The target is a bacterial OB-fold domain-containing protein from Comamonadaceae.

Target sequence: MLAGGTAFANPAHAPAAAAAPGGYAGPSSVPVSTVRQLLDSGRDDQQVRLQGRIVSHDGGKHYTFADDSGRIPVEIKARHFPPGRTVGAEQRVELHGEFEKGRHKTEVEVERLVVLN

Starting nanobody, numbered sequentially along the chain: QVQLQESGGGLVQPGGSLRLSCAASGSISSDYKMGWYRQTPGNQRELVATILSNGAIKYADSLKGRFTISRENAENTVYLQMNSLKPEDTAIYYCKYREITGDDRIERYWGQGTQVTVSS

The two are predicted to dock like this:
Amino acid sequence: MLAGGTAFANPAHAPAAAAAPGGYAGPSSVPVSTVRQLLDSGRDDQQVRLQGRIVSHDGGKHYTFADDSGRIPVEIKARHFPPGRTVGAEQRVELHGEFEKGRHKTEVEVERLVVLN
Amino acid sequence: QVQLQESGGGLVQPGGSLRLSCAASGSISSDYKMGWYRQTPGNQRELVATILSNGAIKYADSLKGRFTISRENAENTVYLQMNSLKPEDTAIYYCKYREITGDDRIERYWGQGTQVTVSS
Repeated sequence: MLAGGTAFANPAHAPAAAAAPGGYAGPSSVPVSTVRQLLDSGRDDQQVRLQGRIVSHDGGKHYTFADDSGRIPVEIKARHFPPGRTVGAEQRVELHGEFEKGRHKTEVEVERLVVLN
Repeated sequence: QVQLQESGGGLVQPGGSLRLSCAASGSISSDYKMGWYRQTPGNQRELVATILSNGAIKYADSLKGRFTISRENAENTVYLQMNSLKPEDTAIYYCKYREITGDDRIERYWGQGTQVTVSS
């Protein structure tokens, strides 16, 4: 028996939903994806919503994002960080963006960053 | 470094057609993806179509049949032929270029956008 729980192993319940338009940061019916789900079954150009922490700055606009399921490189342009506020490695954030596959790498292009409490 | 120049937007009546073009210049990779996205006021950017440097094409499911993406082989220029235009196609259309080469960080560039207005 390879599958543990059918509710947690059902990728059909994690559709590629678009991020909210125009910088809207309020409630969203778009389900959160895990890093593991994206790495296992993510489609190139898929819109994603991730919750976790930005655990390292990797140079320029490149960072590493982590949740309980794994780590993934992300690109975050400076304008997406909240002005006048430092986002540290302990800060929970929600990232909206696009999952992208290169030949040997995957990355999320972040389009919006929301600080969570 | 890649620069993208979009053109071909404008005002058109419902049922009409437009052809958008996007010319890429600069340090163009041997393996890349170019594509068109669109954004309406108050909404998230929506994928329209992509084309790889090897010619492979993908369309958003909702737009298949009315829009056709193509590429000029030698010029790193992609086109979006938009037929049977409807008022809901009114948007800013953005060109995107992305490297597929996996040796370094994924490099990506966006055009400034071109307005398409379908006026009833």

All structures and outcomes here are inferred from computed models, not measured.

We begin with R108F, taking the starting nanobody as our reference, the best design so far. The binder's Arg108, in CDR3, forms salt bridges with the target's Glu75, Glu100, Glu107 and Glu109. If the binder takes on this change, its engagement with the target will likely be severely impaired. The model finds no reliable placement for it, presumably because phenylalanine offers these carboxylates neither a charge nor a hydrogen bond.

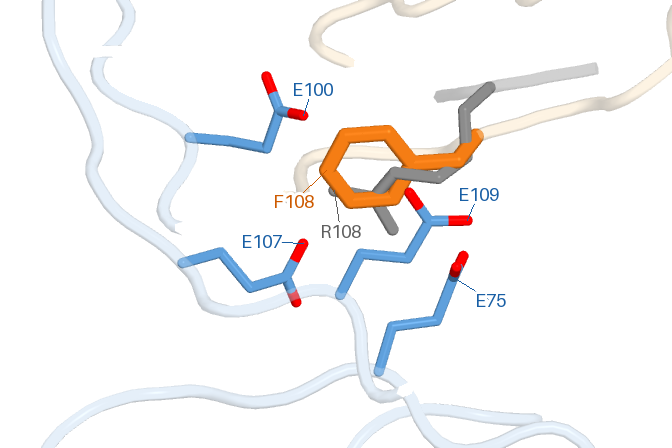
R108F beside the target's Glu75, Glu100, Glu107 and Glu109, with the old side chain gray, the new one orange and target residues blue. Only one of the repeated predictions is pictured each time, with dashes for its possible hydrogen bonds; only those that persist from model to model count as bonds in the text.

The next candidate combines T50Y, R98K, G102D and I106E. The binder's Thr50 and Gly102 only graze the target, at Asp45 and Lys105 respectively. Its Arg98 pairs with the target's Asp44, Asp45 and Glu100, and its Ile106 rests against Glu100 and Thr106. Our prediction is that this set makes it bind far worse. No dependable pose emerges. A new glutamate beside the target's Glu100 could be repelled, but we cannot separate the changes.

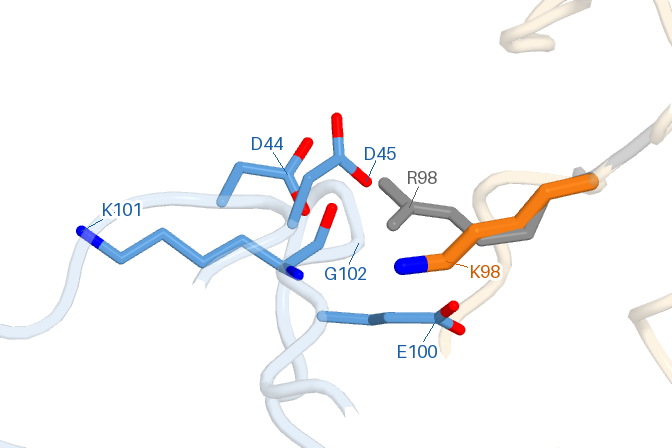
R98K, overlaid on the reference pose, near the target's Asp44, Asp45 and Glu100.

Now take I106M alone, replacing that same isoleucine next to the target's Glu100 and Thr106. Computationally, this binder compares favorably with the reference. Methionine lies along the target's Glu100, Lys101 and Glu107. Elsewhere, the binder's Lys58 gains a salt bridge to the target's Asp45, and its Thr101 meets Arg103. A flexible, unbranched side chain probably fits better along the carbon stems of those charged residues. We carry Met106 forward in the new reference.

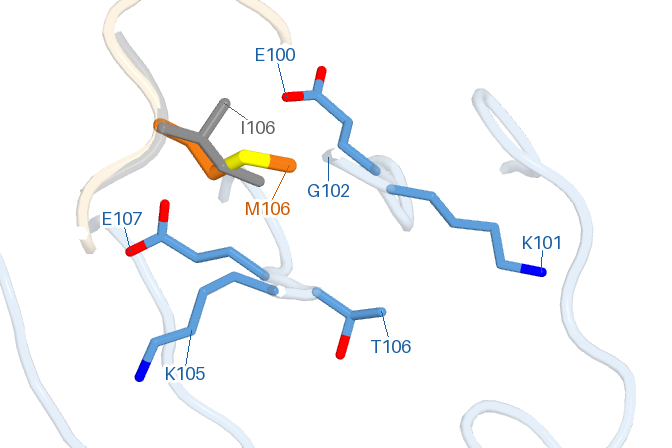
I106M among the target's Glu100, Lys101, Thr106 and Glu107.

Next come K33E, R98E, D104T and R105N. The binder's Lys33, in CDR1, shares the target's Asp44 and Asp45 with Arg98. Its Asp104 brushes the target's Lys105, and its Arg105 leans on His62. With these changes, engagement will likely be greatly weakened. The model cannot settle on a complex, plausibly because the charge reversals set acid against acid.

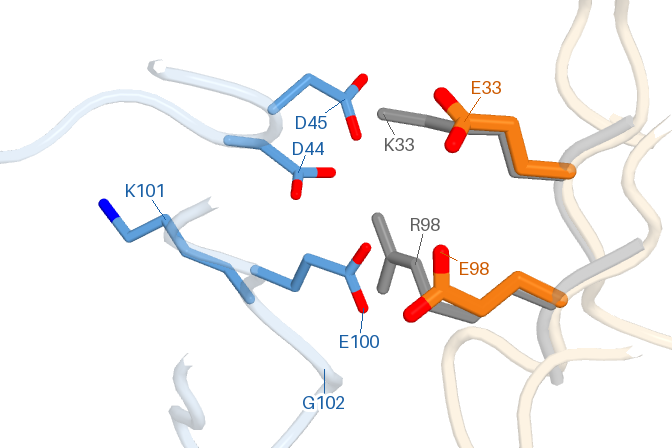
R98E and K33E, overlaid on the reference pose, near the target's Asp44, Asp45 and Glu100.

Consider K33I, R98D and R108Y. The binder's Lys33 and Arg98 pair with the target's aspartates, and its Arg108 with the glutamate cluster. We expect this combination to make it bind much worse. There is no trustworthy pose to inspect, though stripping positive charge from both acidic patches is a likely cause.

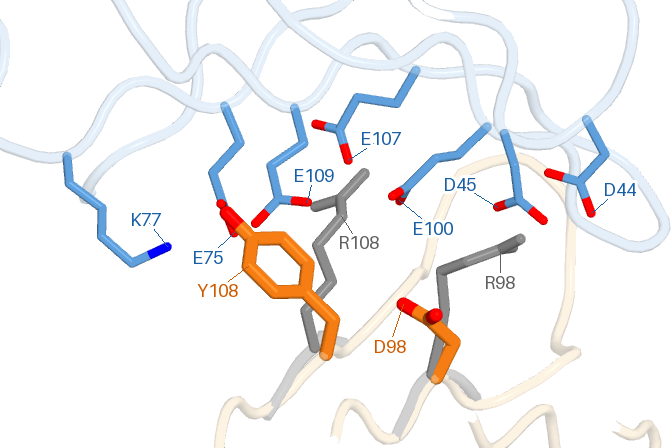
R108Y and R98D, overlaid on the reference pose, near the target's Asp44, Asp45, Glu75, Glu100 and Glu109.

Another candidate carries D31N, K58E, I100T and R108S. The binder's Asp31 pairs with the target's Arg103, Lys58 with Asp45, and Arg108 with the glutamates. Its Ile100 touches the target's Gly102 and shares a backbone hydrogen bond with Arg103. In the calculation, this binder compares unfavorably with the reference. The pose shifts, and the binder's new residues at 31, 58 and 100 make no lasting contact. Ser108 hydrogen-bonds to the target's Glu100 and Glu109, with a backbone bond to Lys77, but these probably cannot replace the lost ion pairs.

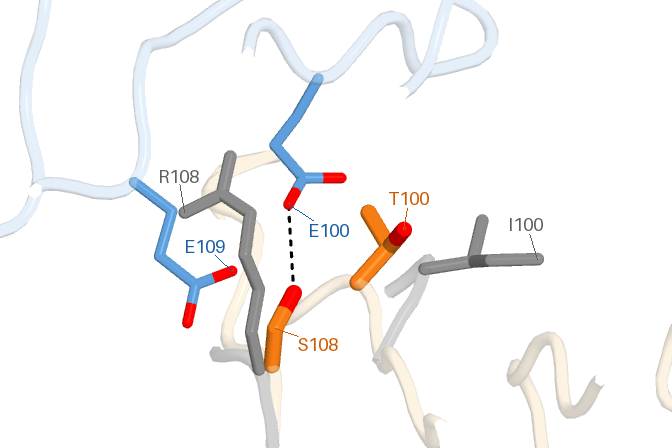
R108S and I100T, with the old binder overlaid on the new pose, near the target's Glu100 and Glu109.

What about R108Y by itself, again replacing the arginine that pairs with the target's glutamate cluster? If the binder takes it on, engagement will likely be impaired. Tyrosine still lies against the target's Glu75, Glu100 and Glu109, and it hydrogen-bonds to Glu107. The binder's Lys33 picks up the target's Glu100, while its Arg98 loses Asp45. The hydroxyl may explain why tyrosine keeps a pose where phenylalanine did not, though here it seems not to repay the missing charge.

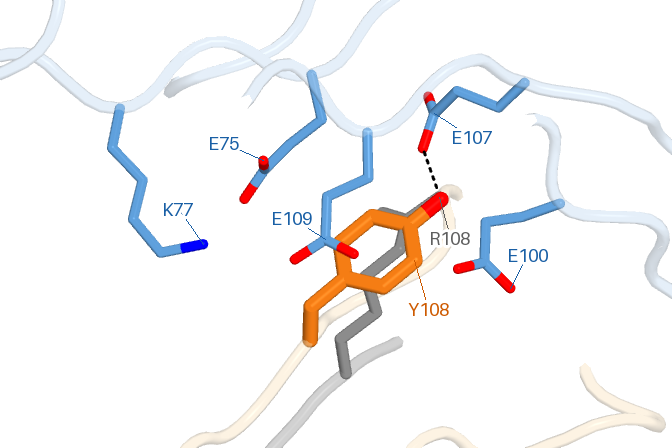
R108Y beside the target's Glu75, Glu100, Glu107 and Glu109.

We turn to R98K alone. The binder's arginine spans the target's Asp44, Asp45 and Glu100 and hydrogen-bonds to the backbone of Lys101. The prediction is that lysine makes it bind worse. Lysine keeps those links except the one to Asp45, and the binder's Lys58 and Arg108 also lose salt bridges, despite new framework hydrogen bonds. Arginine's broad guanidinium group may be better at tying this network together.

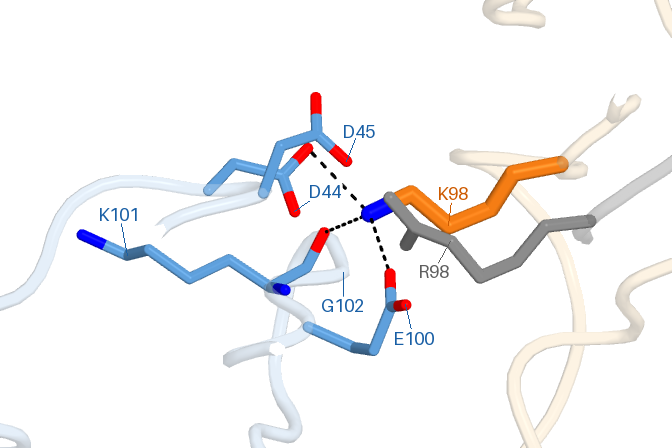
R98K near the target's Asp44, Asp45, Glu100 and Lys101.

The opposite swap is K96R. The binder's Lys96, at the base of CDR3, pairs with the target's Glu98, Glu100 and Glu109. Computationally, this candidate falls far below the reference. Yet arginine keeps those partners and adds the target's Asp45, which the binder's Arg98 gives up. The contacts do not explain so large a drop, although the bulkier head group may crowd the site.

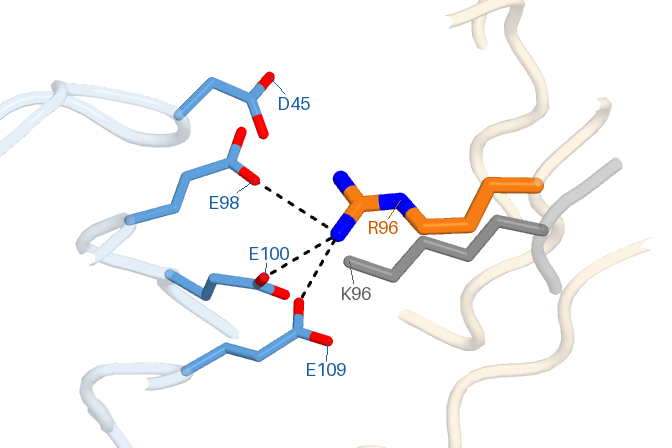
K96R among the target's Asp45, Glu98, Glu100 and Glu109.

Now we have D31L, K33T, K96V and R108S. The binder's Asp31 pairs with the target's Arg103, its Lys33 with the aspartates, and its Lys96 and Arg108 with the glutamates. With these changes, engagement will likely suffer badly. No convincing complex forms, perhaps because every change trades a salt-bridging residue for a neutral one.

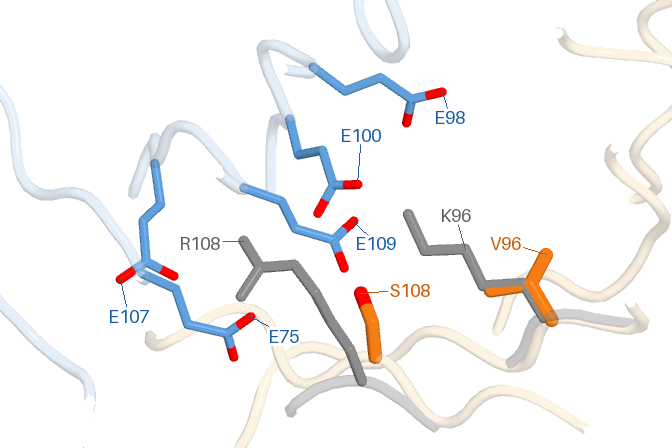
R108S and K96V, overlaid on the reference pose, near the target's Glu75, Glu98, Glu100 and Glu109.

The following candidate has R98K, T101I, D104F and R105Y. Alongside Arg98 and its acidic partners, this alters the binder's Thr101, Asp104 and Arg105, which touch the target's Arg103, Lys105 (lightly) and His62, respectively. We predict that it binds far worse. Its placement is uncertain. R98K alone cost less, so the other changes probably add to the damage.

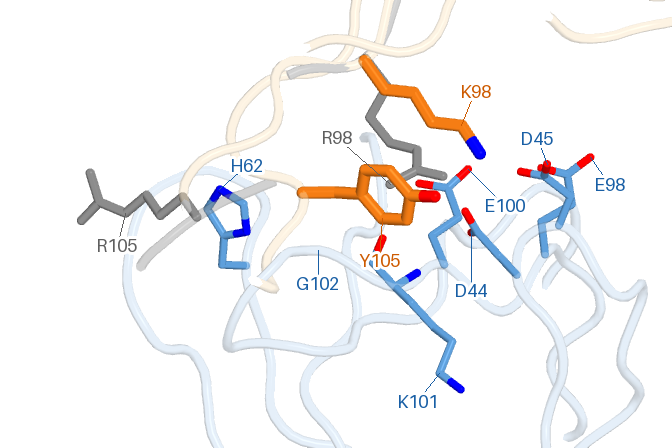
R98K and R105Y, overlaid on the reference pose, near the target's Asp44, Asp45, His62 and Glu100.

Take K96F, I100F, T101I and R108Y. The binder's Lys96 and Arg108 face the target's glutamates, while its Ile100 and Thr101 lie along the target's loop at Gly102 and Arg103. In the model, this binder compares very poorly with the reference. It has no reliable pose, and I suspect that bulky neutral groups leave the acidic surface short of partners.

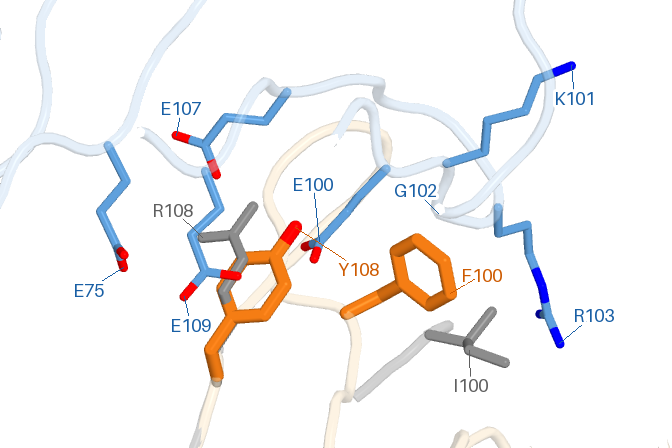
R108Y and I100F, overlaid on the reference pose, near the target's Glu100, Gly102, Arg103 and Glu109.

Next is D104Y, where the binder's aspartate makes only glancing contact with the target's Lys105. If the binder takes on this change, its engagement will likely be preserved. The new residue makes a backbone hydrogen bond with that lysine, suggesting that the side chain matters little in this pose. We keep the reference as it is.

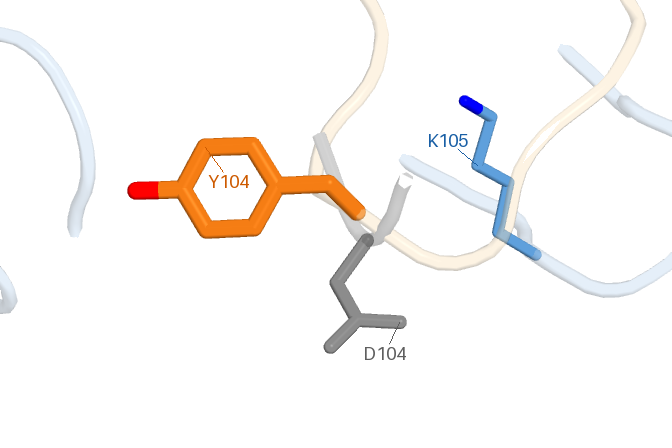
D104Y beside the target's Lys105.

Then come K33Y, T50R, D104W and R108Y. The binder's Lys33 and Arg108 pair with the target's acids, while Thr50 and Asp104 just skim its Asp45 and Lys105. The forecast is that this set makes it bind much worse. The model gives no firm pose. A new arginine at the binder's position 50 apparently cannot offset the charges removed, and the added bulk may also hurt.

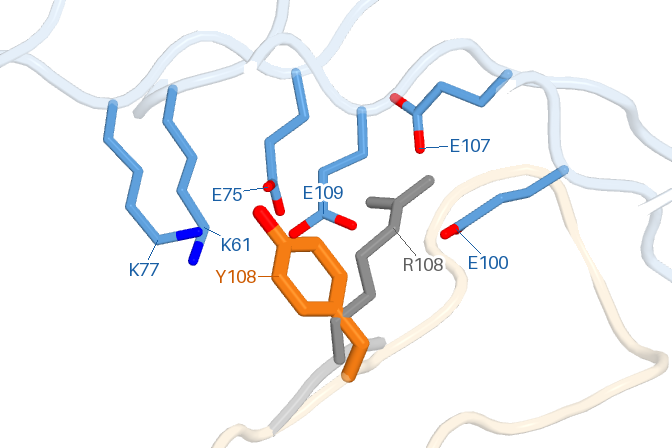
R108Y, overlaid on the reference pose, near the target's Glu75, Glu100, Glu107 and Glu109.

Here are K96R, R98E and R108T, affecting the CDR3 residues of the binder that converge on the target's Glu100. Computationally, this candidate fares far worse than the reference. No credible pose appears. K96R was already very costly alone, and the lost positive charges plausibly compound the problem.

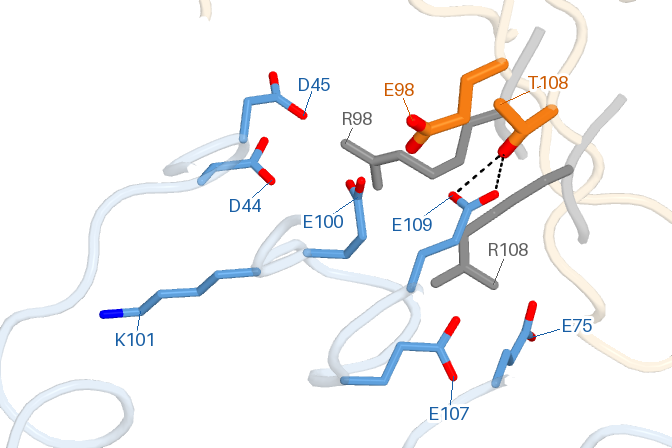
R108T and R98E near the target's Asp44, Asp45, Glu100 and Glu109.

We move to CDR2 with L52S. The binder's Leu52 has no persistent contact with the target. With serine there, engagement will likely stay about the same. Serine makes no contact either, and although the binder's Lys58 loses its salt bridge to the target's Asp45, that link seems dispensable. The reference stands.

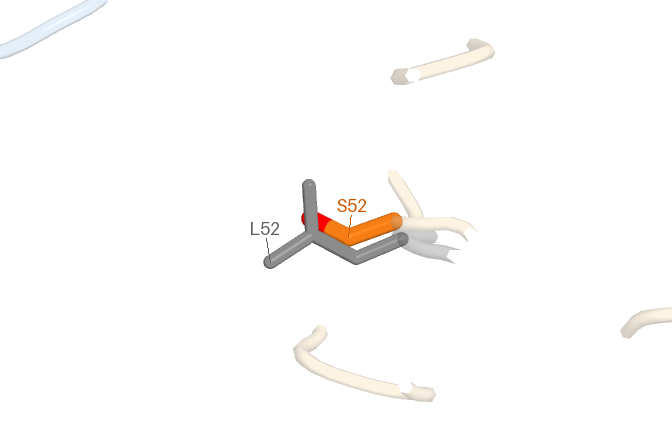
L52S, with no target residue close enough to be drawn.

Now combine L52Y, S53N and R108Y. The binder's Leu52 and Ser53 make no steady contact, while Arg108 pairs with the target's glutamate cluster. We predict that this set makes it bind better. The pose shifts, and the binder's Tyr52 hydrogen-bonds to the target's Asp44, while Asn53 stays free. Tyr108 lies against the glutamates and hydrogen-bonds to the target's Glu107. The binder's Lys33 gains Glu100 and its Tyr37 gains Asp45, though Arg98 and Ile100 lose some links.

Since R108Y alone was unfavorable, the CDR2 changes appear to make the difference, perhaps through the reach of Tyr52, but neither is isolated. The whole set goes into the new reference.

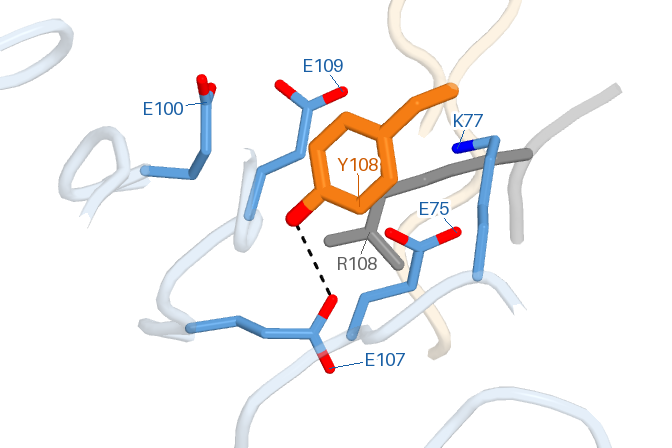
R108Y near the target's Glu75, Lys77, Glu100, Glu107 and Glu109.

From there we try Y52A, R105I and Y108A. The binder's Tyr52 bonds to the target's Asp44, its Arg105 touches His62 and the backbone of Asp58, and its Tyr108 covers the glutamates. In the calculation, this binder compares very unfavorably with the reference. The pose becomes unreliable, probably because the replacements give up both contact surface and side-chain hydrogen bonds.

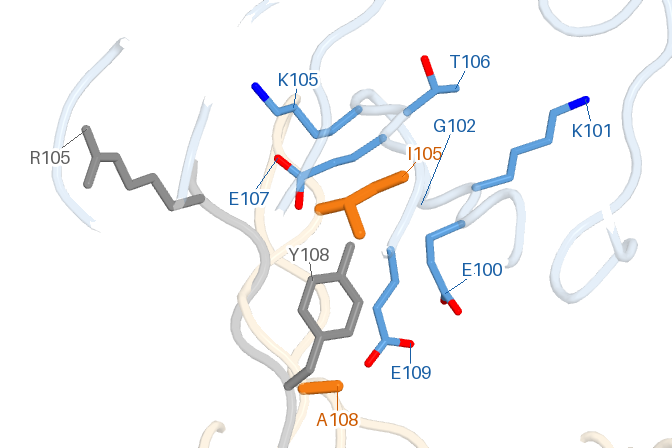
R105I and Y108A, overlaid on the reference pose, near the target's Glu100, Thr106, Glu107 and Glu109.

Consider N53Y, K58R, G102S and E107I. The binder's Asn53 and Gly102 have no lasting partner, and its Glu107 grazes the target's His62. Its Lys58 pairs with the target's Asp45 and bonds to the backbone of Asp44. If the binder takes on these changes, its engagement will likely be enhanced. The binder's Arg58 keeps the backbone bond and lies against the target's Arg43, despite their like charges. Ser102 brushes the target's Arg103, while Tyr53 and Ile107 make no steady contact.

The pose shifts again, bringing the binder's Gln39, Gln44 and Tyr37 into new contacts with the target's Glu111, Val30 and Asp45, while some links to the target's Glu98 and Glu100 fade. The local contacts do not clearly explain the gain. Better seating or the removal of an acid may help, but no change can be singled out. We keep them all.

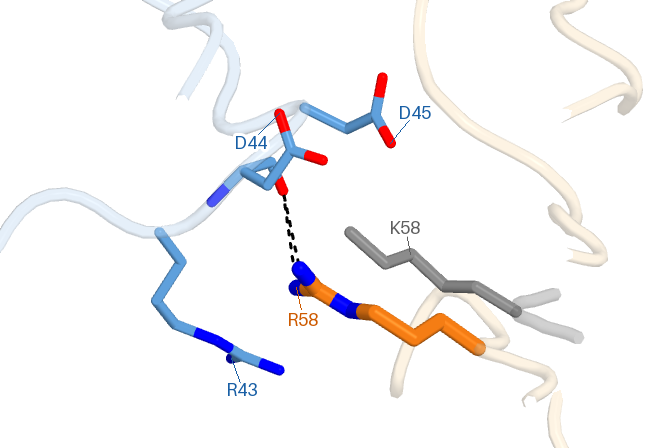
K58R beside the target's Arg43, Asp44 and Asp45.

That candidate is the best overall, with a confidently modelled interface and far better predicted binding than the start. It carries L52Y, S53Y, K58R, G102S, I106M, E107I and R108Y.

Final sequence: QVQLQESGGGLVQPGGSLRLSCAASGSISSDYKMGWYRQTPGNQRELVATIYYNGAIRYADSLKGRFTISRENAENTVYLQMNSLKPEDTAIYYCKYREITSDDRMIYYWGQGTQVTVSS

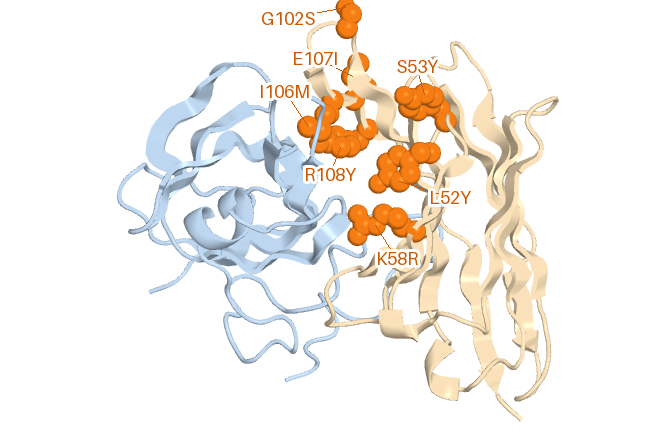
The final complex, with the target pale blue, the binder pale orange and side chains that differ from the start as orange spheres.

So what does this target want? The predictions favor a positively charged core on the binder, with Lys33, Lys96 and Arg98 facing the target's Asp44, Asp45, Glu100 and Glu109. Shape counts as well as charge: lysine is preferred at 96 and arginine at 98. The case for Lys33 is less direct, since it was never changed alone.

Around that core, they favor flexible methionine at the binder's position 106 and a hydrogen-bond donor at 108, either arginine or, together with the CDR2 changes, tyrosine. In the final model, the binder's Tyr52 reaches the target's Asp44, and its Asp31, Ile100, Thr101 and Asp104 hold the target's loop around Arg103. The framework contributes too, through Tyr37, Gln39, Gln44, Arg45 and Trp110.

The predictions argue against acids at the binder's positions 33 and 98, phenylalanine at 108, and removing several core charges at once. And because the same change can fare differently as the pose shifts, they favor judging each one in the company it will keep.